# A minibinder against an archaeal S24/S26 peptidase domain

The surface this binder covers is built mainly from two neighboring stretches of the target, a Peptidase S24/S26A/S26B/S26C domain-containing protein from a Euryarchaeota archaeon. One is a loop bearing a phenylalanine, with lysines on either side. The other is a polar loop running into a short helix.

Target sequence: MFHKKLIKLISGKYRLILIRGESMLPTLRNGQITWVDYSKDALKNLKIGDVVLFKNPFGKNLIVKRIFKFDENKGFWMKGDNKNILESTDSEVFGYVKFELLKGKICIRK

The starting design, a helical minibinder of 88 residues: MSEEIKRIISELRDKAQKVNNEDAKEALGRVISLAVKEGPTEEEVRRTFEEVRREIRGLLSKEEADELIPIIDRLEEAVLRRARRRAQ

The predicted pose of the binder on its target:
Amino acid sequence: MFHKKLIKLISGKYRLILIRGESMLPTLRNGQITWVDYSKDALKNLKIGDVVLFKNPFGKNLIVKRIFKFDENKGFWMKGDNKNILESTDSEVFGYVKFELLKGKICIRK
Amino acid sequence: MSEEIKRIISELRDKAQKVNNEDAKEALGRVISLAVKEGPTEEEVRRTFEEVRREIRGLLSKEEADELIPIIDRLEEAVLRRARRRAQ
């Protein structure tokens, strides 16, 4: 397990990103720096509840949200964690997110 | 959000996914985002939808725009009806 993380660091599959916005509170804070696993293994093993970085289907920006539902043909239905924000840009706006738009899995510490 | 607005958004998303122009997709996202919100004023709704229609006509072919504009118009009407009901 530790060797696999080290190999991903050396190969450049783990990179830092800066979190912008409050839609993932309390899980991720605005201004928080976190690791993203860009490996194909991470993307192939995604499950409901994982937090992912993906391209906005209706924009030029990257988005971080949690997988709420999965459909084998349509892709992933995304939601933010912040229960105090009802109007975040999530799948209510852009619908299911297809696999090719996914960039990486956010590494969440418990 | 009403079932009417959800159905119109779904129709617009289905057409928009076939658009191969990132700026047009971003414009469509703006009207969908506004339709999801409960708070926009009538003036904000009218201004945003008019801007997006202009962008769609300028960015896409006439054929593509002619498919999208009627859906955008229906979405605006539904959103305006919702805003007027809240103002009573």

All structures and binding effects described here come from computation, and none is an experimental observation.

On the target, the first stretch runs from K55 to K60 and includes F58. The second runs from E87 to G95, with the short helix at S91 to F94. The binder meets them with its first two helices and the loop after helix 2. Each mutant is made from the parent sequence, meaning the best design so far, and is judged against it. Substitutions are always in the binder.

## Helix 1 and the target's phenylalanine loop

The first mutant, R13->L with E22->D, is predicted to be very harmful. In the parent, binder R13 lies against target F58, F94 and G95 and hydrogen bonds to the backbone of E92, while binder E22 forms a salt bridge with target K55. The mutant cannot be placed reliably on the target, so its contacts are unknown. Leucine has no side-chain hydrogen bond donor, and aspartate has less reach than glutamate. Either could matter, and the starting design remains the parent.

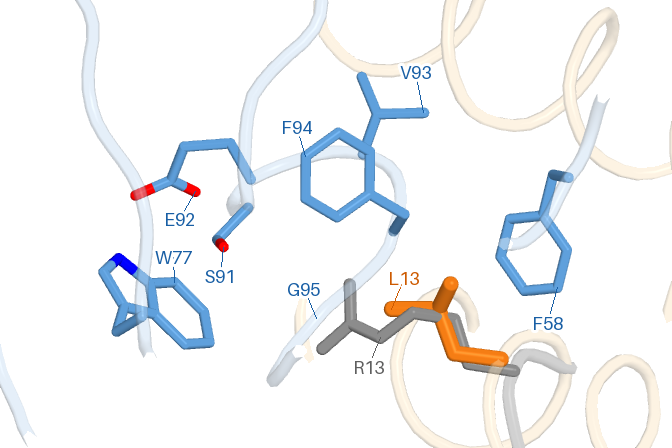
R13->L overlaid on the parent's pose near target F58, E92, F94 and G95, with the old side chain gray, the new one orange and target residues blue. The close-ups each come from a single predicted structure, whose polar contacts are dashed; some don't hold up in repeat predictions, and the text doesn't count them.

A16->G is computed to be favorable, and it joins the parent sequence. Binder A16 rests against target F58, whereas glycine only grazes the ring, and binder I32 loses its contact with F58 too. Glycine also tends to cost helix stability, so neither the contacts nor the usual chemistry explains the gain.

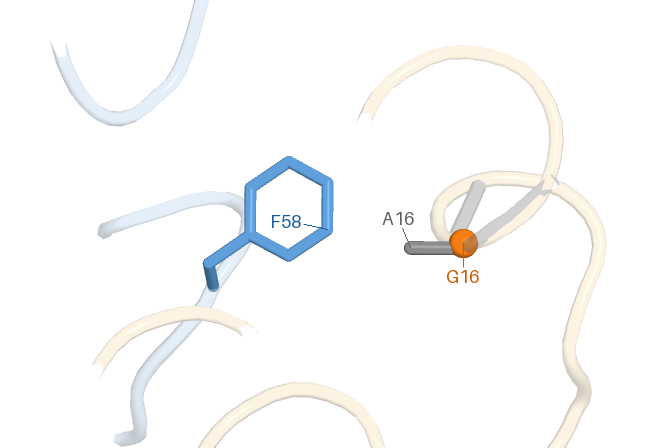
A16->G beside target F58.

## The middle of helix 2

Predicted affinity is higher with I32->L and S33->F, and both are carried forward. At binder position 32, isoleucine touches target V93, while leucine reaches F58. At position 33, serine touches only target V93, while phenylalanine spreads across N56, T89 and V93.

Helix 1 engages more as well: binder R13 adds contact with target V93 and a hydrogen bond to the S91 backbone, and binder Q17 bonds to the backbone of target F94. The pair may seat both helices better, though the credit cannot be divided between the substitutions.

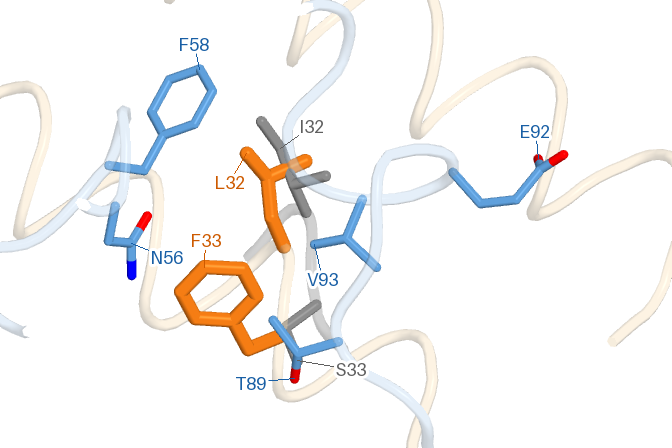
I32->L and S33->F with target N56, F58, T89, E92 and V93.

Combining G29->A with F33->M is computed to be strongly unfavorable, and the pair is dropped. Binder G29 skims target F58, and alanine lightly touches both F58 and V93. Methionine keeps target T89 and V93 but gives up N56. Elsewhere, binder L28 and V36 pick up target F58 and E92 respectively, and binder E26 stops packing against target K60. One reading is that the helix passes too close to the target at position 29 to accommodate a methyl group, but the methionine could also be responsible.

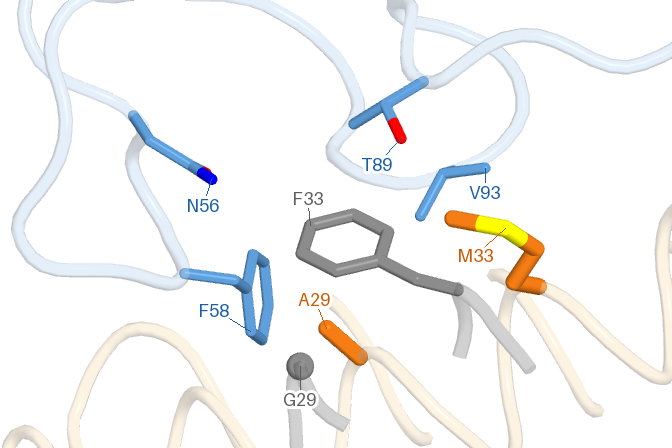
G29->A and F33->M with target N56, F58, T89 and V93.

## The end of helix 2, its loop and helix 4

E38->P is predicted to be harmless but no improvement, so the parent stays. Binder E38 has only a marginal contact with target E87, and proline has no consistent partner. There appears to be little here to lose.

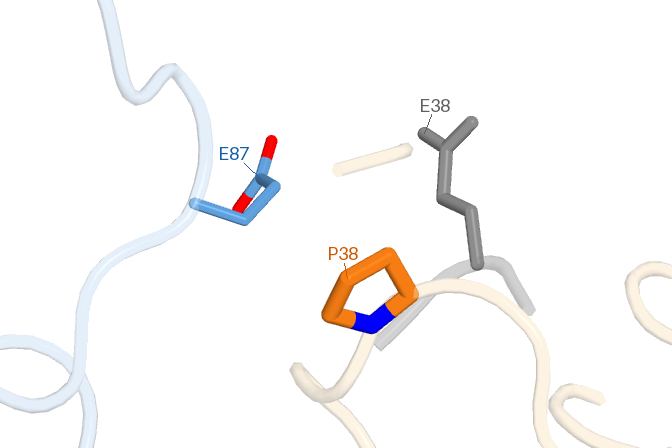
E38->P near target E87.

With R86->A, predicted affinity is essentially unchanged, and the substitution is not kept. Neither residue at this helix 4 position holds a contact with the target. The binder does lose the hydrogen bonds from R13 to the target S91 backbone and from Q17 to the target F94 backbone, along with Q17's contact with target F58, which suggests that these are dispensable.

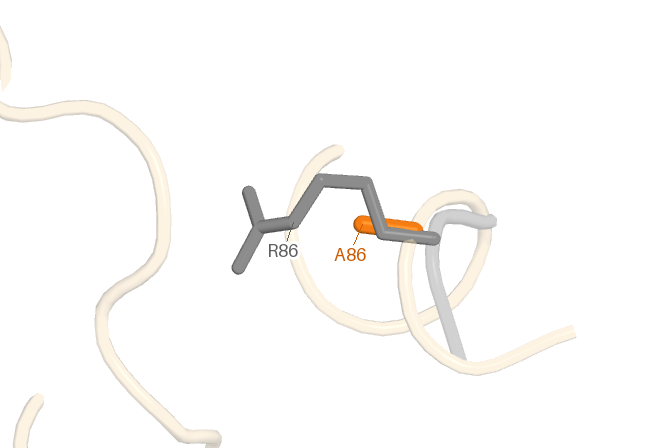
R86->A, with the old binder overlaid on the new pose and no target residue near enough to draw.

The mutant carrying V36->F and E38->K has lower predicted affinity and is set aside. Binder V36 sits against target V93, and phenylalanine extends to E87 and E92 as well. Binder K38 lies against target E87 and makes a backbone hydrogen bond to it, where glutamate hardly reaches. The added contacts do not account for a loss, although an aromatic ring may be a poor neighbor for glutamates that prefer to stay hydrated.

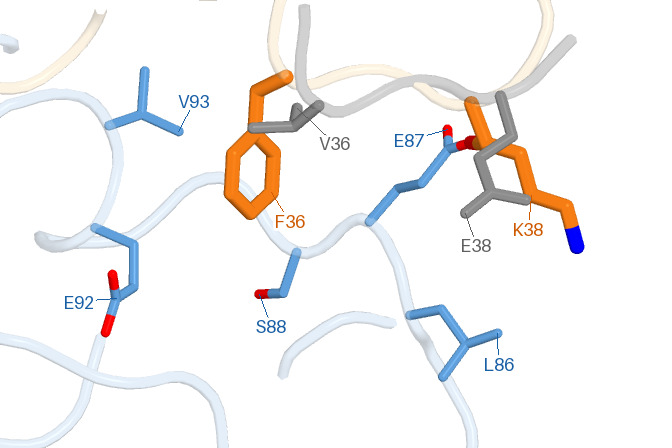
V36->F and E38->K with target L86, E87, S88, E92 and V93.

V36->L, on its own, is predicted to be harmful, and valine stays. Leucine retains target V93 and adds E87 and T89. Both larger hydrophobic residues at binder position 36 thus reach into the target's polar loop, and both appear in poorer designs. The likely lesson is that a compact side chain covers V93 without crowding the polar groups beyond it.

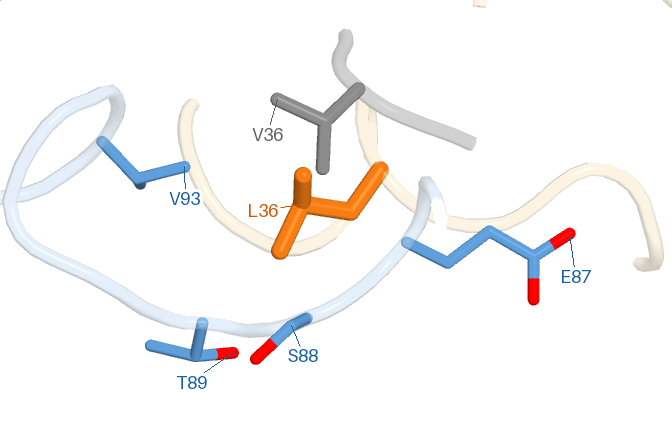
V36->L with target E87, S88, T89 and V93.

## Around target F58 and V93

R13->V together with G29->V gives far lower predicted affinity, and neither is retained. In the parent, binder R13 spans target F58, V93, F94 and G95 and bonds to the backbone of S91 and E92, while binder G29 just brushes F58. No trustworthy bound arrangement emerges for the mutant. Valine cannot reproduce arginine's reach or hydrogen bonds, and it adds branched bulk where glycine has none. Both positions have now appeared twice in heavy losses, but always with a second substitution.

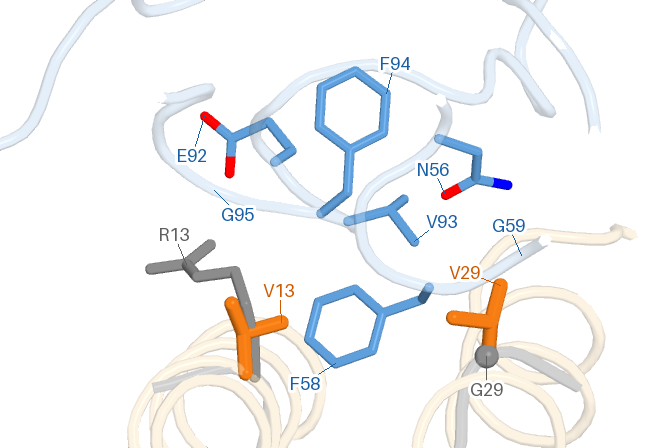
R13->V and G29->V overlaid on the parent's pose, with target N56, F58, G59 and E92 to G95.

The pairing of K25->E and L32->N is computed to be highly unfavorable, leaving the parent as it is. Binder K25 and L32 both lie against target F58, the lysine presumably through its methylene groups. The mutant's position on the target is too uncertain to read contacts from. A carboxylate and a small amide plausibly make poor replacements for the hydrocarbon around that ring.

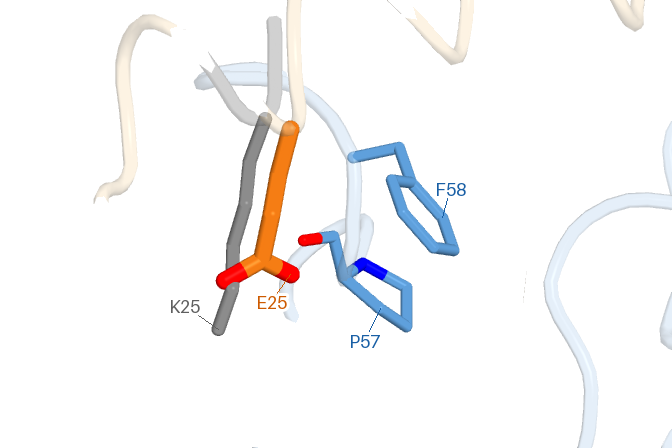
K25->E overlaid on the parent's pose beside target P57 and F58.

F33->A is predicted to be neutral, and the parent keeps phenylalanine. The ring's contacts with target N56, T89 and V93 shrink to a faint touch on V93. Binder V36 gains target E92, while binder R13 loses V93 and binder Q17 loses its bond to the F94 backbone. The large ring is apparently unnecessary, which hints that L32 matters more in the earlier gain from I32->L and S33->F.

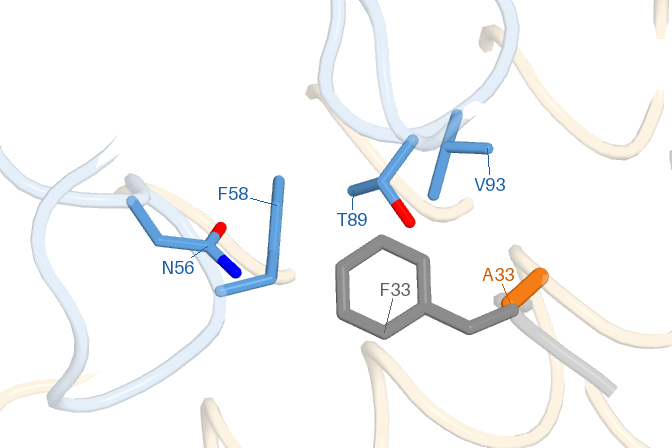
F33->A with target N56, F58, T89 and V93.

Predicted affinity hardly moves with V31->L, which is not carried forward. Although binder position 31 is on helix 2, neither valine nor leucine engages the target steadily. Adjacent residues in a helix point about a hundred degrees apart, so a neighbor of L32 can easily miss the interface.

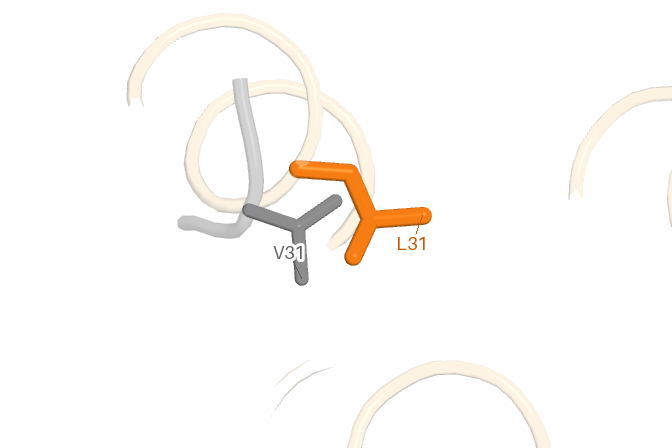
V31->L, with no target residue within drawing range.

K25->F with L32->M is predicted to be severely harmful, and both are discarded. The parent's lysine and leucine each touch target F58, whereas the mutant has no dependable pose. Both replacements are hydrophobic, so hydrophobicity alone is evidently insufficient. Taken with K25->E and L32->N, this suggests that shape, or the lysine's charge, matters at one or both positions.

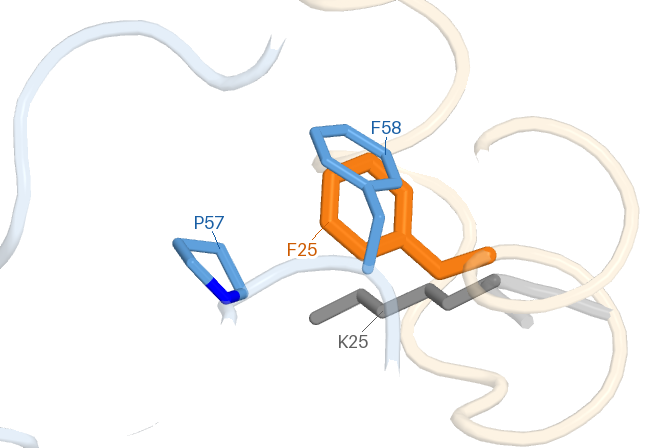
K25->F overlaid on the parent's pose next to target P57 and F58.

I9->M with F33->Q is predicted to be helpful, and this mutant becomes the parent sequence. At binder position 9, in helix 1, both residues only skim target E92 and V93. Glutamine at position 33 gives up target N56, keeps V93 and hydrogen bonds to T89. Binder L28 gains target F58 and binder V36 gains E92. Meanwhile binder R13 loses its bond to target S91 and its packing against V93, and binder Q17 leaves F58.

Glutamine seems well matched to this boundary, offering methylenes to a valine and an amide to a threonine. Still, neither substitution is tested alone, and M9 may contribute.

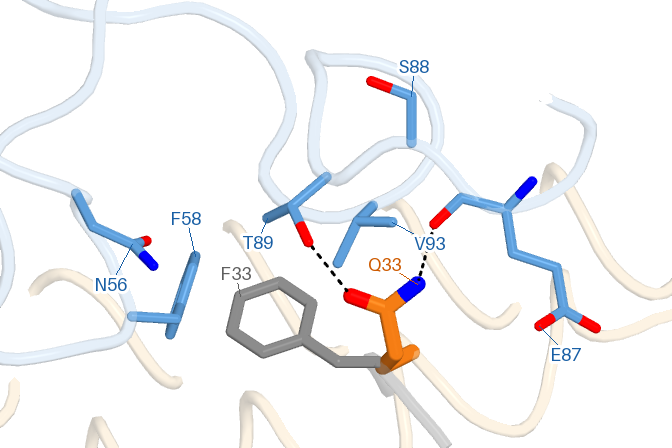
F33->Q with target N56, F58, E87, S88, T89 and V93.

## Charged contacts and the binder's outer surface

E26->Q is computed to be neither favorable nor unfavorable, so glutamate stays. Both side chains lie along target G59 and K60, but glutamine cannot form the salt bridge with K60. That charge pair seems to be worth little, as is common where water competes for both partners.

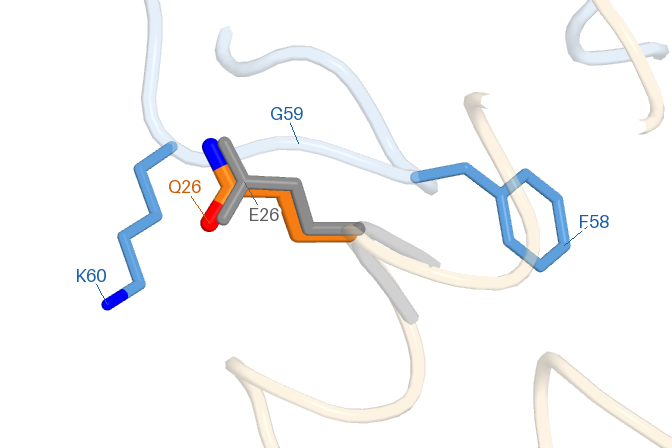
E26->Q with target F58, G59 and K60.

E50->S leaves predicted affinity about where it is and is not adopted. The position is on binder helix 3, with no lasting target contact before or after. Binder E38 gains some packing against target E87, without evident benefit.

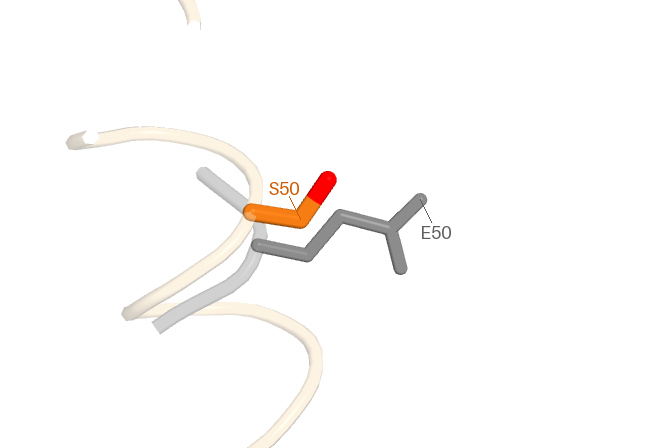
E50->S, with no target residue close enough to show.

For R13->K, predicted affinity is lower, and arginine is retained. Lysine keeps the positive charge and still lies against target F58, F94 and G95, but its hydrogen bonds go to the backbone of S91 and E92 in place of E92 and V93. This mutant isolates binder position 13, and it suggests that charge is only part of the requirement. Arginine's flat guanidinium group probably fits these carbonyls and aromatic neighbors better than an ammonium group does.

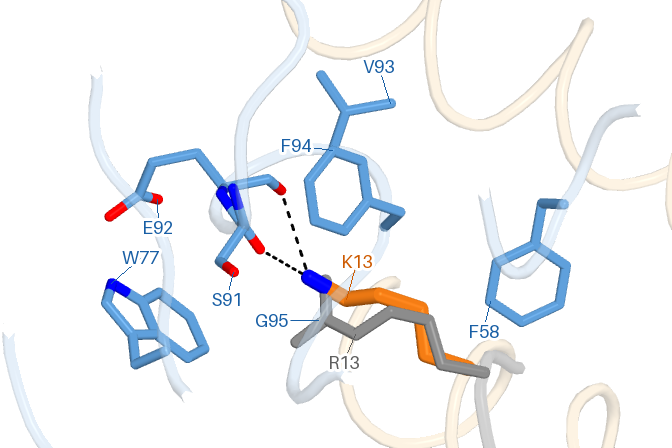
R13->K with target F58, W77 and S91 to G95.

E38->P, now made in the parent containing M9 and Q33, is predicted to be harmless, with no gain to carry forward. Here binder E38 makes a backbone hydrogen bond to target E87, and proline simply rests against that residue. The bond appears to be replaceable.

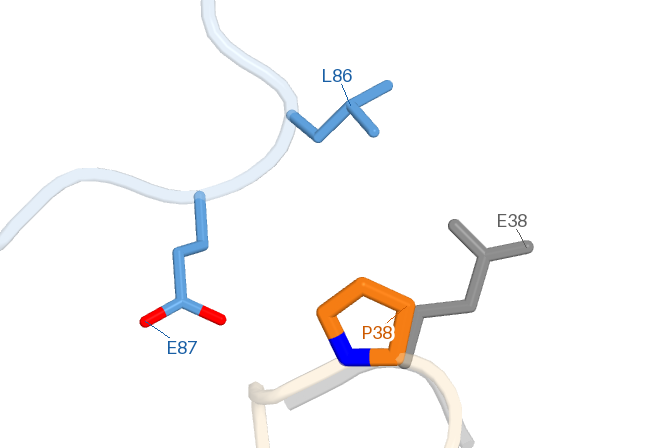
E38->P with target L86 and E87.

S61->K is computed to make no appreciable difference, and the parent is unchanged. Neither serine nor lysine in this binder loop has a stable contact with the target, consistent with a position outside the interface.

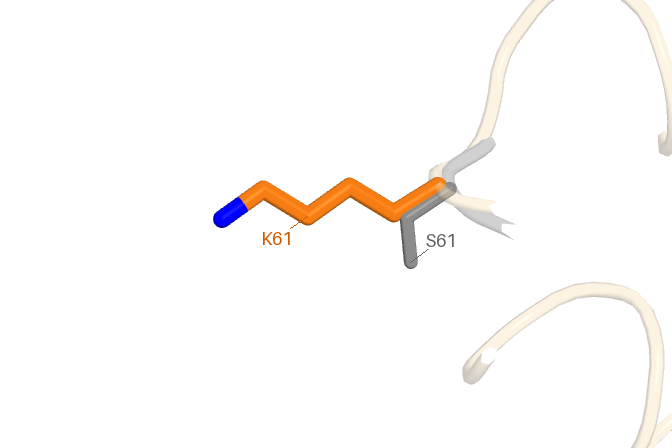
S61->K, with no target residue near enough to appear.

## The whole interface

The best design overall carries I9->M, A16->G, I32->L and S33->Q, the last reached by way of phenylalanine. It is computed to be far more favorable than the start, and its interface is predicted with confidence.

Final sequence: MSEEIKRIMSELRDKGQKVNNEDAKEALGRVLQLAVKEGPTEEEVRRTFEEVRREIRGLLSKEEADELIPIIDRLEEAVLRRARRRAQ

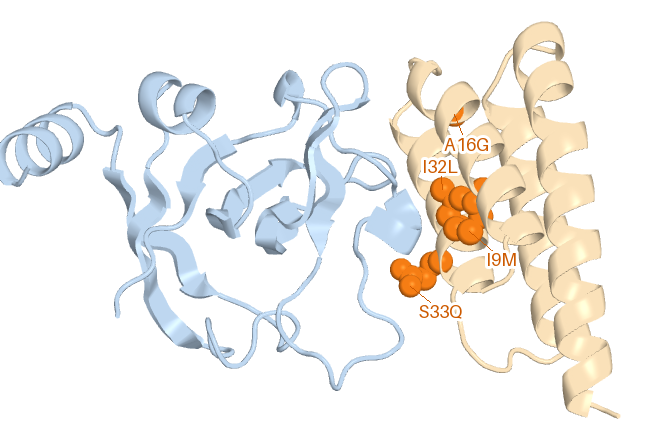
The final complex, with the target pale blue, the binder pale orange and side chains that differ from the start as orange spheres.

## What this target wants from a binder

The predictions favor a binder that fits closely around target F58 and V93 and meets the nearby polar groups with hydrogen bonds. Arginine is preferred at binder position 13, where it links target F58 to the backbone of the short helix, and even lysine falls short. Binder K25, L28 and L32 supply hydrocarbon around F58, with L32 also reaching V93. Glycine is favored over alanine at position 16. It is also the safest choice at 29, though that evidence comes from double substitutions.

Toward the target's polar loop, the predictions favor a compact valine at binder position 36. Position 33 needs no large ring, and the best design uses glutamine there to bond with target T89. At the rim, binder E22 pairs with target K55, and binder D23 and E26 with K60, although the charge on E26 appears optional. Binder K37 and E38 meet target E87, with position 38 accepting proline.

The changes to avoid, by these predictions, are replacing R13, enlarging G29 or V36, and exchanging K25 and L32 together, whether for polar or hydrophobic residues. The substitutions tried away from the interface, at binder positions 31, 50, 61 and 86, bring no predicted benefit.